# Interface mutants of a minibinder against an archaeal histone

Target, a histone from Candidatus Aenigmatarchaeota archaeon (possibly a single domain): MSLPLKTVERILREAGAVRVSRSASQELAAFLERFVSKLSKEAFEIAEHSGRKTVTDSDILLARKRLQKI

Starting minibinder, 83 residues: MSEKERIVSTILNILALAFETLLKENIGSPTRTKLLILKALKSQTEKVIKKNNVKSKEHLADLKFMKEKYEEYKKAVEAKEAS

The predicted pose of the binder on its target:
Amino acid sequence: MSLPLKTVERILREAGAVRVSRSASQELAAFLERFVSKLSKEAFEIAEHSGRKTVTDSDILLARKRLQKI
Amino acid sequence: MSEKERIVSTILNILALAFETLLKENIGSPTRTKLLILKALKSQTEKVIKKNNVKSKEHLADLKFMKEKYEEYKKAVEAKEAS
């Protein structure tokens, strides 16, 4: 599942970009897909170690701290 | 902490991590596209903090870091474009 490019364009415009190239939107979408995959993998591993199938806010915080070290 | 406060804190941690991750991706020279993405992440973090009246020292420090690193990256992009 990929992010809609129109949504990505809107996000960039709201951040103050007057014009957003298609390549900039594609690059942001690709980054978000890599980032979400990386974060989800870490947070899910932490939840599994606690015997849970549901990711919590504390799992996200710990995932962030682990990824900061890399 | 209330459920809303936990959701806001989670959003802020995700935004900070995205910003940090993008900075660590050292592929090529500074680019205008990466600068725009960093600006978007910084701006959204600031909006969330302001809208929700966030007082957390940790989240405010994250915003300060984002502002400092964004300006540093912007100067690098501008220097590249001037040469």
């Amino acid at each position: 599942m990929s992010l809609p490019l129109k949504t990505v364009e809107r996000i960039l415009r709201e951040a103050g970009a007057v014009r957003v190239s298609r390549s900039a939107s594609q690059e942001l979408a690709a980054f978000l897909e890599r980032f979400v995959s990386k974060l989800s993998k870490e947070a899910f591993e932490i939840a599994e170690h606690s015997g849970r199938k549901t990711v919590t806010d504390s799992d996200i915080l710990l995932a962030r701290k682990r990824l900061q070290k890399i | 902490m209330s459920e809303k406060e936990r959701i806001v804190s989670t959003i802020l941690n995700i935004l900070a991590l995205a910003f940090e991750t993008l900075l660590k991706e050292n592929i090529g020279s500074p680019t205008r596209t990466k600068l725009l993405i960093l600006k978007a992440l910084k701006s959204q973090t600031e909006k969330v903090i302001k809208k929700n009246n966030v007082k957390s020292k940790e989240h405010l420090a994250d915003l300060k870091f984002m502002k400092e690193k964004y300006e540093e990256y912007k100067k690098a992009v501008e220097a590249k474009e001037a040469s």

Binder helix 1 lies across a hydrophobic surface formed by target Phe31, Phe35, Leu39, Ile60 and Leu67, bordered by Arg34, Asp57, Arg64 and Gln68. Helix 2 meets the target around Ala17, Ala24 and Leu28, and helix 3 reaches target Arg64.

All structures and binding effects described here are computed, not measured. Each mutation is in the binder, and each mutant is compared with its parent, the best design up to that point.

## Helix 1 and the hydrophobic surface

The p.Leu22Phe mutant is predicted to bind far more tightly than its parent. Both side chains rest against target Phe31, and binder Lys34 gains a contact with target Glu27. An aromatic ring probably covers Phe31 better than the smaller leucine can. This mutant becomes the parent.

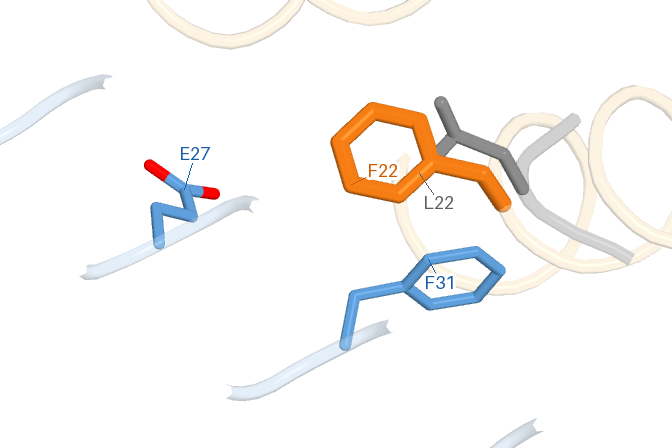
The p.Leu22Phe site with target Glu27 and Phe31, showing the old side chain in gray, the new one in orange and target residues in blue. These views use one predicted model apiece and draw its polar contacts as dashes; the text goes by what most predictions agree on, which may be fewer bonds.

Against this target, p.Thr10Tyr is modelled as a far worse binder than the parent. Thr10 touches target Ile60, and tyrosine reaches Asp57 as well. However, binder Asn13 loses its packing against target Arg64, and binder Ile14 leaves Ile60, suggesting that the bulky ring props the helix away from the surface.

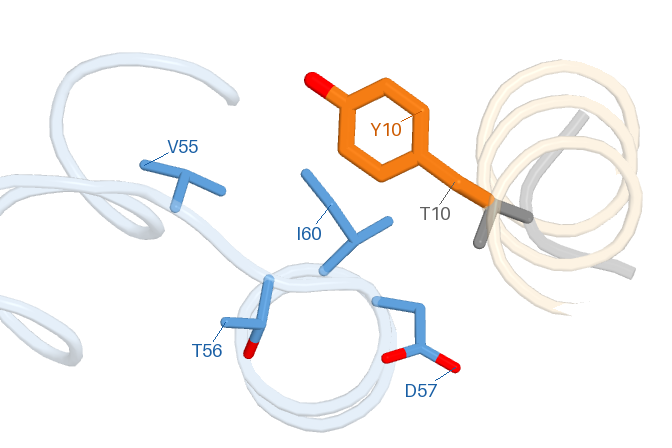
The p.Thr10Tyr site with target Val55, Thr56, Asp57 and Ile60.

Consider p.Leu17Val + p.Lys39Phe, which greatly weakens predicted binding. Val17 keeps the leucine's partners, target Phe35, Arg64 and Leu67, and adds Leu39. Position 39 trades a glancing contact with target Ala15 for packing against Gly16. Valine is shorter and less suited to helices than leucine, but the contacts do not explain the loss, and either mutation could be responsible.

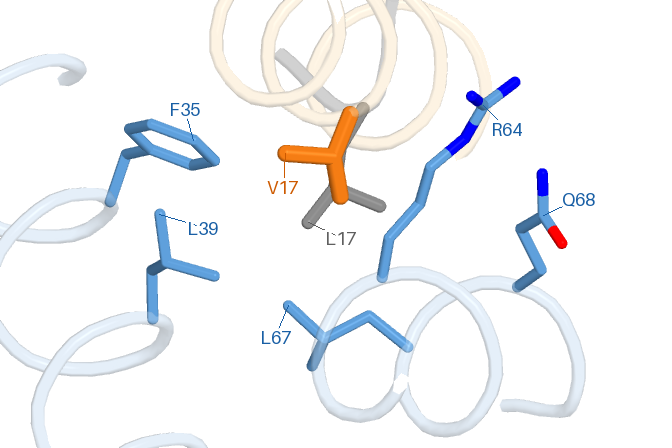
The p.Leu17Val site with target Phe35, Leu39, Arg64, Leu67 and Gln68.

## Around target Ala15 and Phe31

In the model, p.Lys42Met + p.Ser43Lys is about level with the parent. Position 42 has no persistent target contact as either residue. Ser43 lies against target Ala15, whereas Lys43 finds no stable partner, so the serine contact appears to contribute little. The parent is retained.

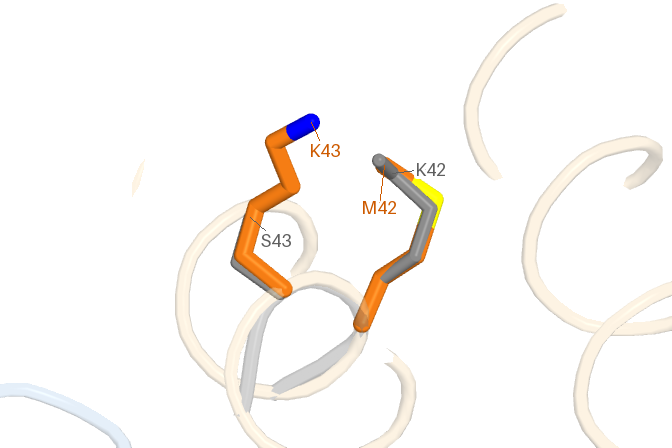
The p.Lys42Met + p.Ser43Lys sites, with the old binder overlaid on the new pose and no target residue near enough to draw.

The p.Phe22Tyr + p.Ser43Val mutant is a better predicted binder than the parent. Tyr22 stays on target Phe31 and adds a hydrogen bond to Glu27, which binder Lys34 no longer touches. Val43 meets target Ala15 as serine does, but with a nonpolar surface. Either change could supply the gain, and both are carried forward.

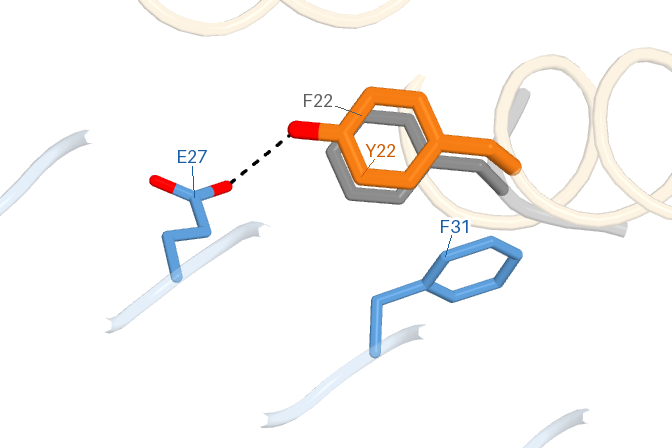
The p.Phe22Tyr site with target Glu27 and Phe31.

Next is p.Tyr22Leu + p.Val43Asp, which is expected to worsen binding sharply. The mutant cannot be placed reliably on the target, so its contacts are unknown. Leucine lacks the ring that meets target Phe31 and the hydroxyl that bonds to Glu27. Aspartate may add a penalty by bringing a charge to nonpolar target Ala15.

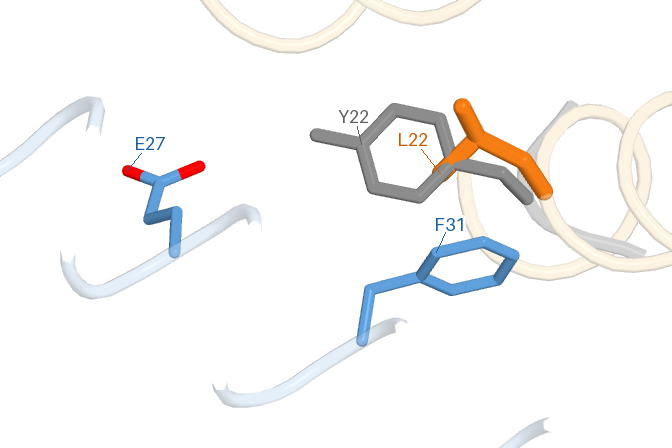
The p.Tyr22Leu site with target Glu27 and Phe31.

## The polar edge at target Arg64 and Gln68

Computed binding for p.Asn13Ser + p.Glu20Thr is looser than for the parent. Ser13 preserves the hydrogen bond and packing with target Arg64. Thr20 loses the glutamate's salt bridge to Arg64 and hydrogen bond to target Gln68, which it only grazes. Binder Leu17 and Lys24 gain contacts with Gln68, apparently without compensating.

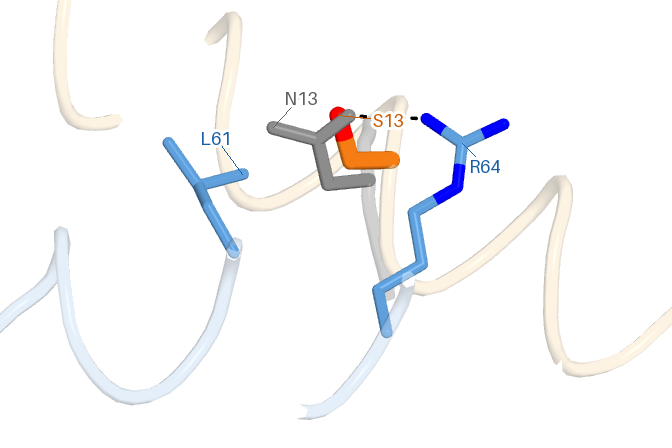
The p.Asn13Ser site with target Leu61 and Arg64.

Toward the histone, p.Asn13Asp + p.Glu20Thr is predicted to be a worse binder than the parent. Asp13 replaces the hydrogen bond to target Arg64 with a salt bridge, and binder Leu17 reaches target Gln68. Thr20 again lacks the glutamate's polar bonds, making this shared mutation the likelier cause.

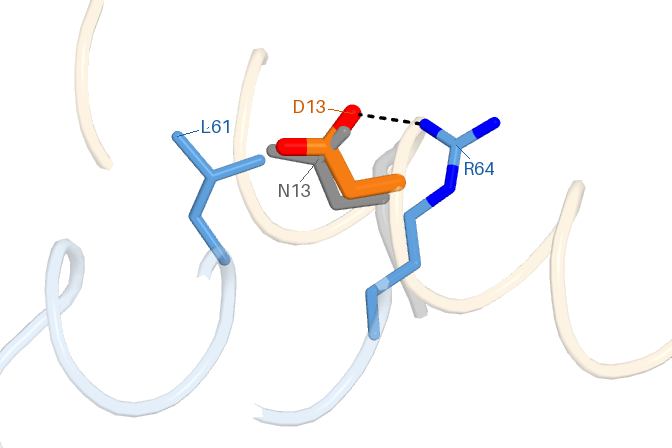
The p.Asn13Asp site with target Leu61 and Arg64.

## Packing at target Ile60 and around Phe31

Consider p.Thr10Ala + p.Leu41Phe, which improves predicted binding. Ala10 keeps target Ile60 and adds Asp57. Leu41 has no lasting target contact, whereas Phe41 reaches target Leu28, Phe31 and Leu32. Packing is lost between binder Ala18 and target Phe31, and between binder Gln44 and target Ile11. Added hydrophobic burial plausibly outweighs this, although the small, helix-favoring alanine may also help. Both mutations enter the parent.

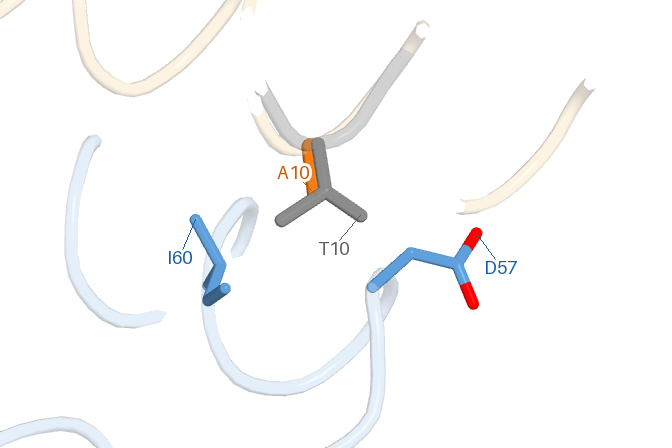
The p.Thr10Ala site with target Asp57 and Ile60.

The p.Ala10His mutant is expected to bind far more loosely than the parent. Histidine gives up target Asp57 and Ile60 and touches Leu61 instead. Together with the tyrosine result, this suggests that position 10 approaches the target too closely to accommodate a ring.

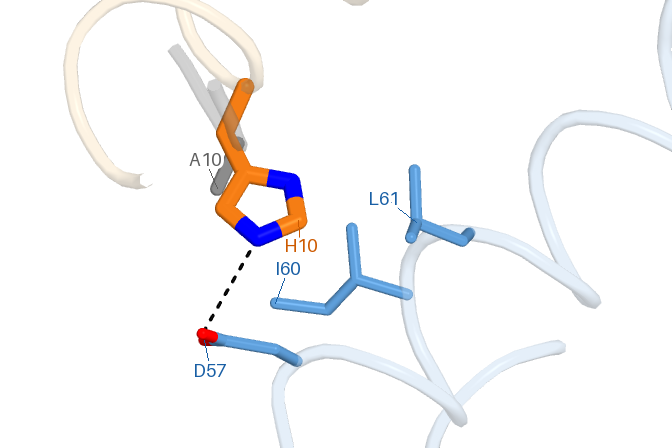
The p.Ala10His site with target Asp57, Ile60 and Leu61.

As modelled, p.Thr33Val + p.Phe41Tyr is a much worse binder than the parent. Position 33 still meets target Ala24, and position 41 still meets target Leu28, Phe31 and Leu32, so the contacts leave the result unexplained. Burying a hydroxyl among nonpolar residues could be costly, but an effect of Val33 cannot be excluded.

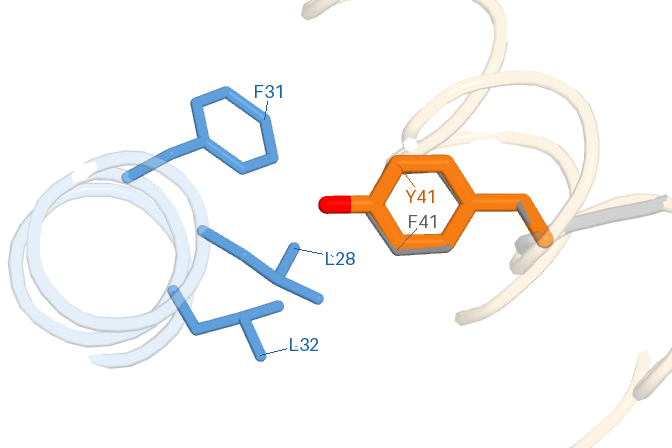
The p.Phe41Tyr site with target Leu28, Phe31 and Leu32.

## Salt bridges and the patch at target Phe35

Take p.Glu25Val, which leaves predicted binding about the same. The salt bridge to target Arg34 disappears, and valine makes no consistent contact in its place. This ion pair seems to add little, perhaps because water competes well for both charges. The parent keeps Glu25.

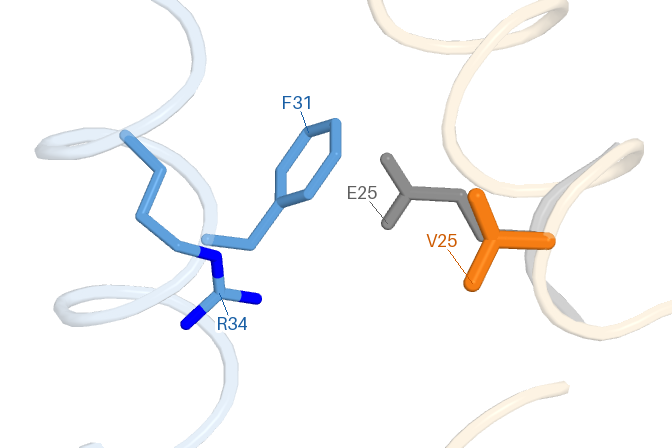
The p.Glu25Val site with target Phe31 and Arg34.

With p.Ile14Met + p.Asp62Asn, computed binding is far looser than for the parent. Met14 retains target Leu39 and Ile60 but loses Phe35, and neutral Asn62 only brushes target Arg64, the aspartate's salt-bridge partner. Binder Gln44 regains target Ile11, while binder Lys47 nears the like-charged target Arg10. Poorer packing and poorer charge pairing may both contribute.

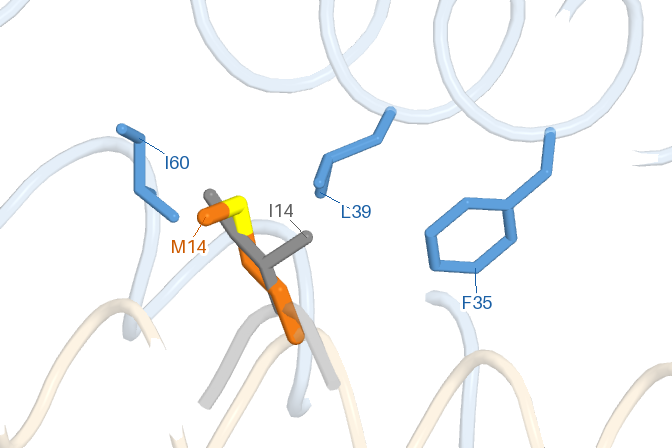
The p.Ile14Met site with target Phe35, Leu39 and Ile60.

Against this target, p.Lys47His + p.Asp62Tyr is a far worse predicted binder than the parent. The salt bridges from Lys47 to target Glu14 and from Asp62 to target Arg64 dwindle to marginal contacts, and binder Thr21 leaves target Phe35. Lost charge pairing is a likely cause, though the share of each bridge is unresolved.

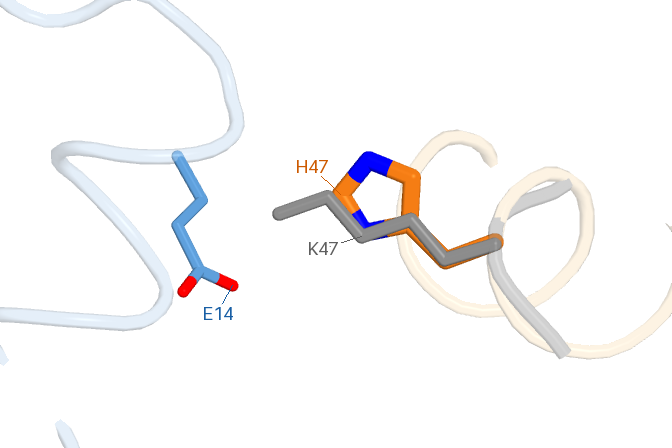
The p.Lys47His site with target Glu14.

Consider p.Ile14Phe + p.Val43Arg, which is expected to weaken binding. Phe14 keeps target Phe35 and Leu39 but exchanges Ile60 for Val36. Arg43, like valine, lies against target Ala15. The ring may fit less well than isoleucine, or the long, charged arginine may suit Ala15 less than valine does.

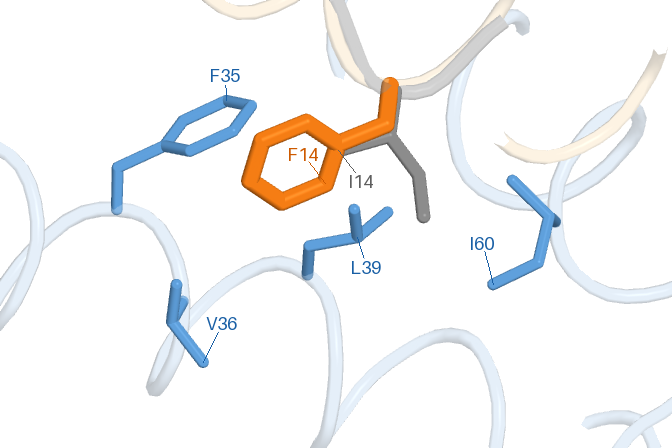
The p.Ile14Phe site with target Phe35, Val36, Leu39 and Ile60.

## Side chains facing target Arg64

On the current parent, p.Asn13Asp + p.Glu20Thr gives far looser predicted binding. Asp13 again forms a salt bridge with target Arg64, and binder Leu17 gains target Gln68, but Thr20 now holds no steady contact. Threonine is probably too short, as well as uncharged, to replace the glutamate's bonds to Arg64 and Gln68.

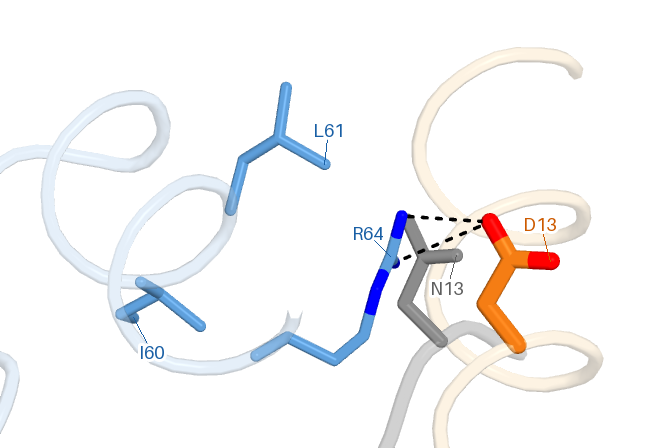
The p.Asn13Asp site with target Ile60, Leu61 and Arg64.

The p.Asn13Asp + p.Ser56Asp mutant is modelled as about as good a binder as the parent. Asp13 swaps the hydrogen bond to target Arg64 for a salt bridge, while loop position 56 has no stable target contact before or after. Asp13 thus appears tolerated, which further implicates p.Glu20Thr in the earlier losses. Neither mutation is carried forward.

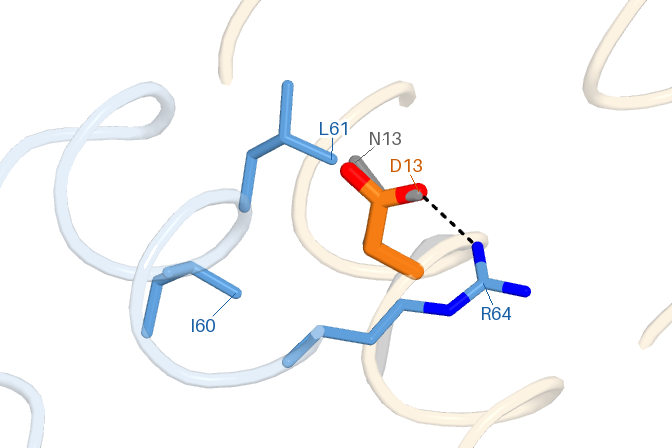
The p.Asn13Asp site with target Ile60, Leu61 and Arg64.

## The complete interface

The best design overall carries p.Thr10Ala + p.Leu22Tyr + p.Leu41Phe + p.Ser43Val. It is predicted to bind far better than the starting design, and its interface is modelled with confidence.

Final sequence: MSEKERIVSAILNILALAFETYLKENIGSPTRTKLLILKAFKVQTEKVIKKNNVKSKEHLADLKFMKEKYEEYKKAVEAKEAS

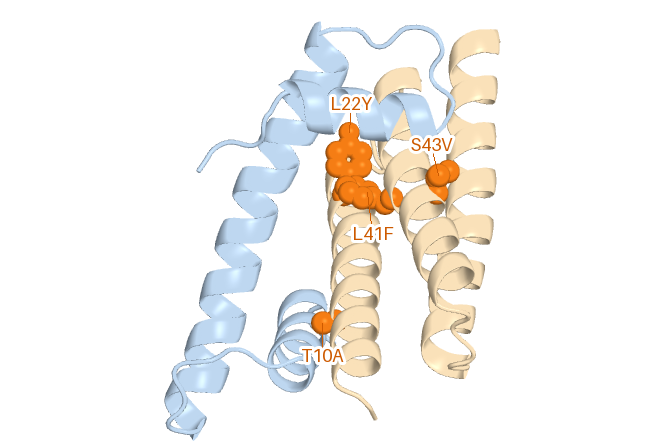
The whole final complex, with the target in pale blue, the binder in pale orange and side chains that differ from the start as orange spheres.

The predictions favor a binder that sets aromatic rings around target Phe31. The evidence is clearest at binder position 22, where phenylalanine alone gives a large gain over leucine and tyrosine can also bond to target Glu27. Phenylalanine at 41 and valine at 43 belong to favorable pairs of mutations, so their individual value is less certain. Position 10 calls for a small side chain beside target Ile60, and binder Ile14 and Leu17 are best retained over target Phe35.

Around this core, the predictions favor complementary charges: binder Glu20 and Asp62 facing target Arg64, and binder Lys47 facing target Glu14, although each is tested only alongside another mutation. Binder positions 13, 25, 42 and 56 appear to allow some variation. The changes to avoid are a ring at position 10, a short neutral residue at 20 and, more tentatively, a hydroxyl on the ring at 41, an acid at 43 or loss of charge at 47 or 62.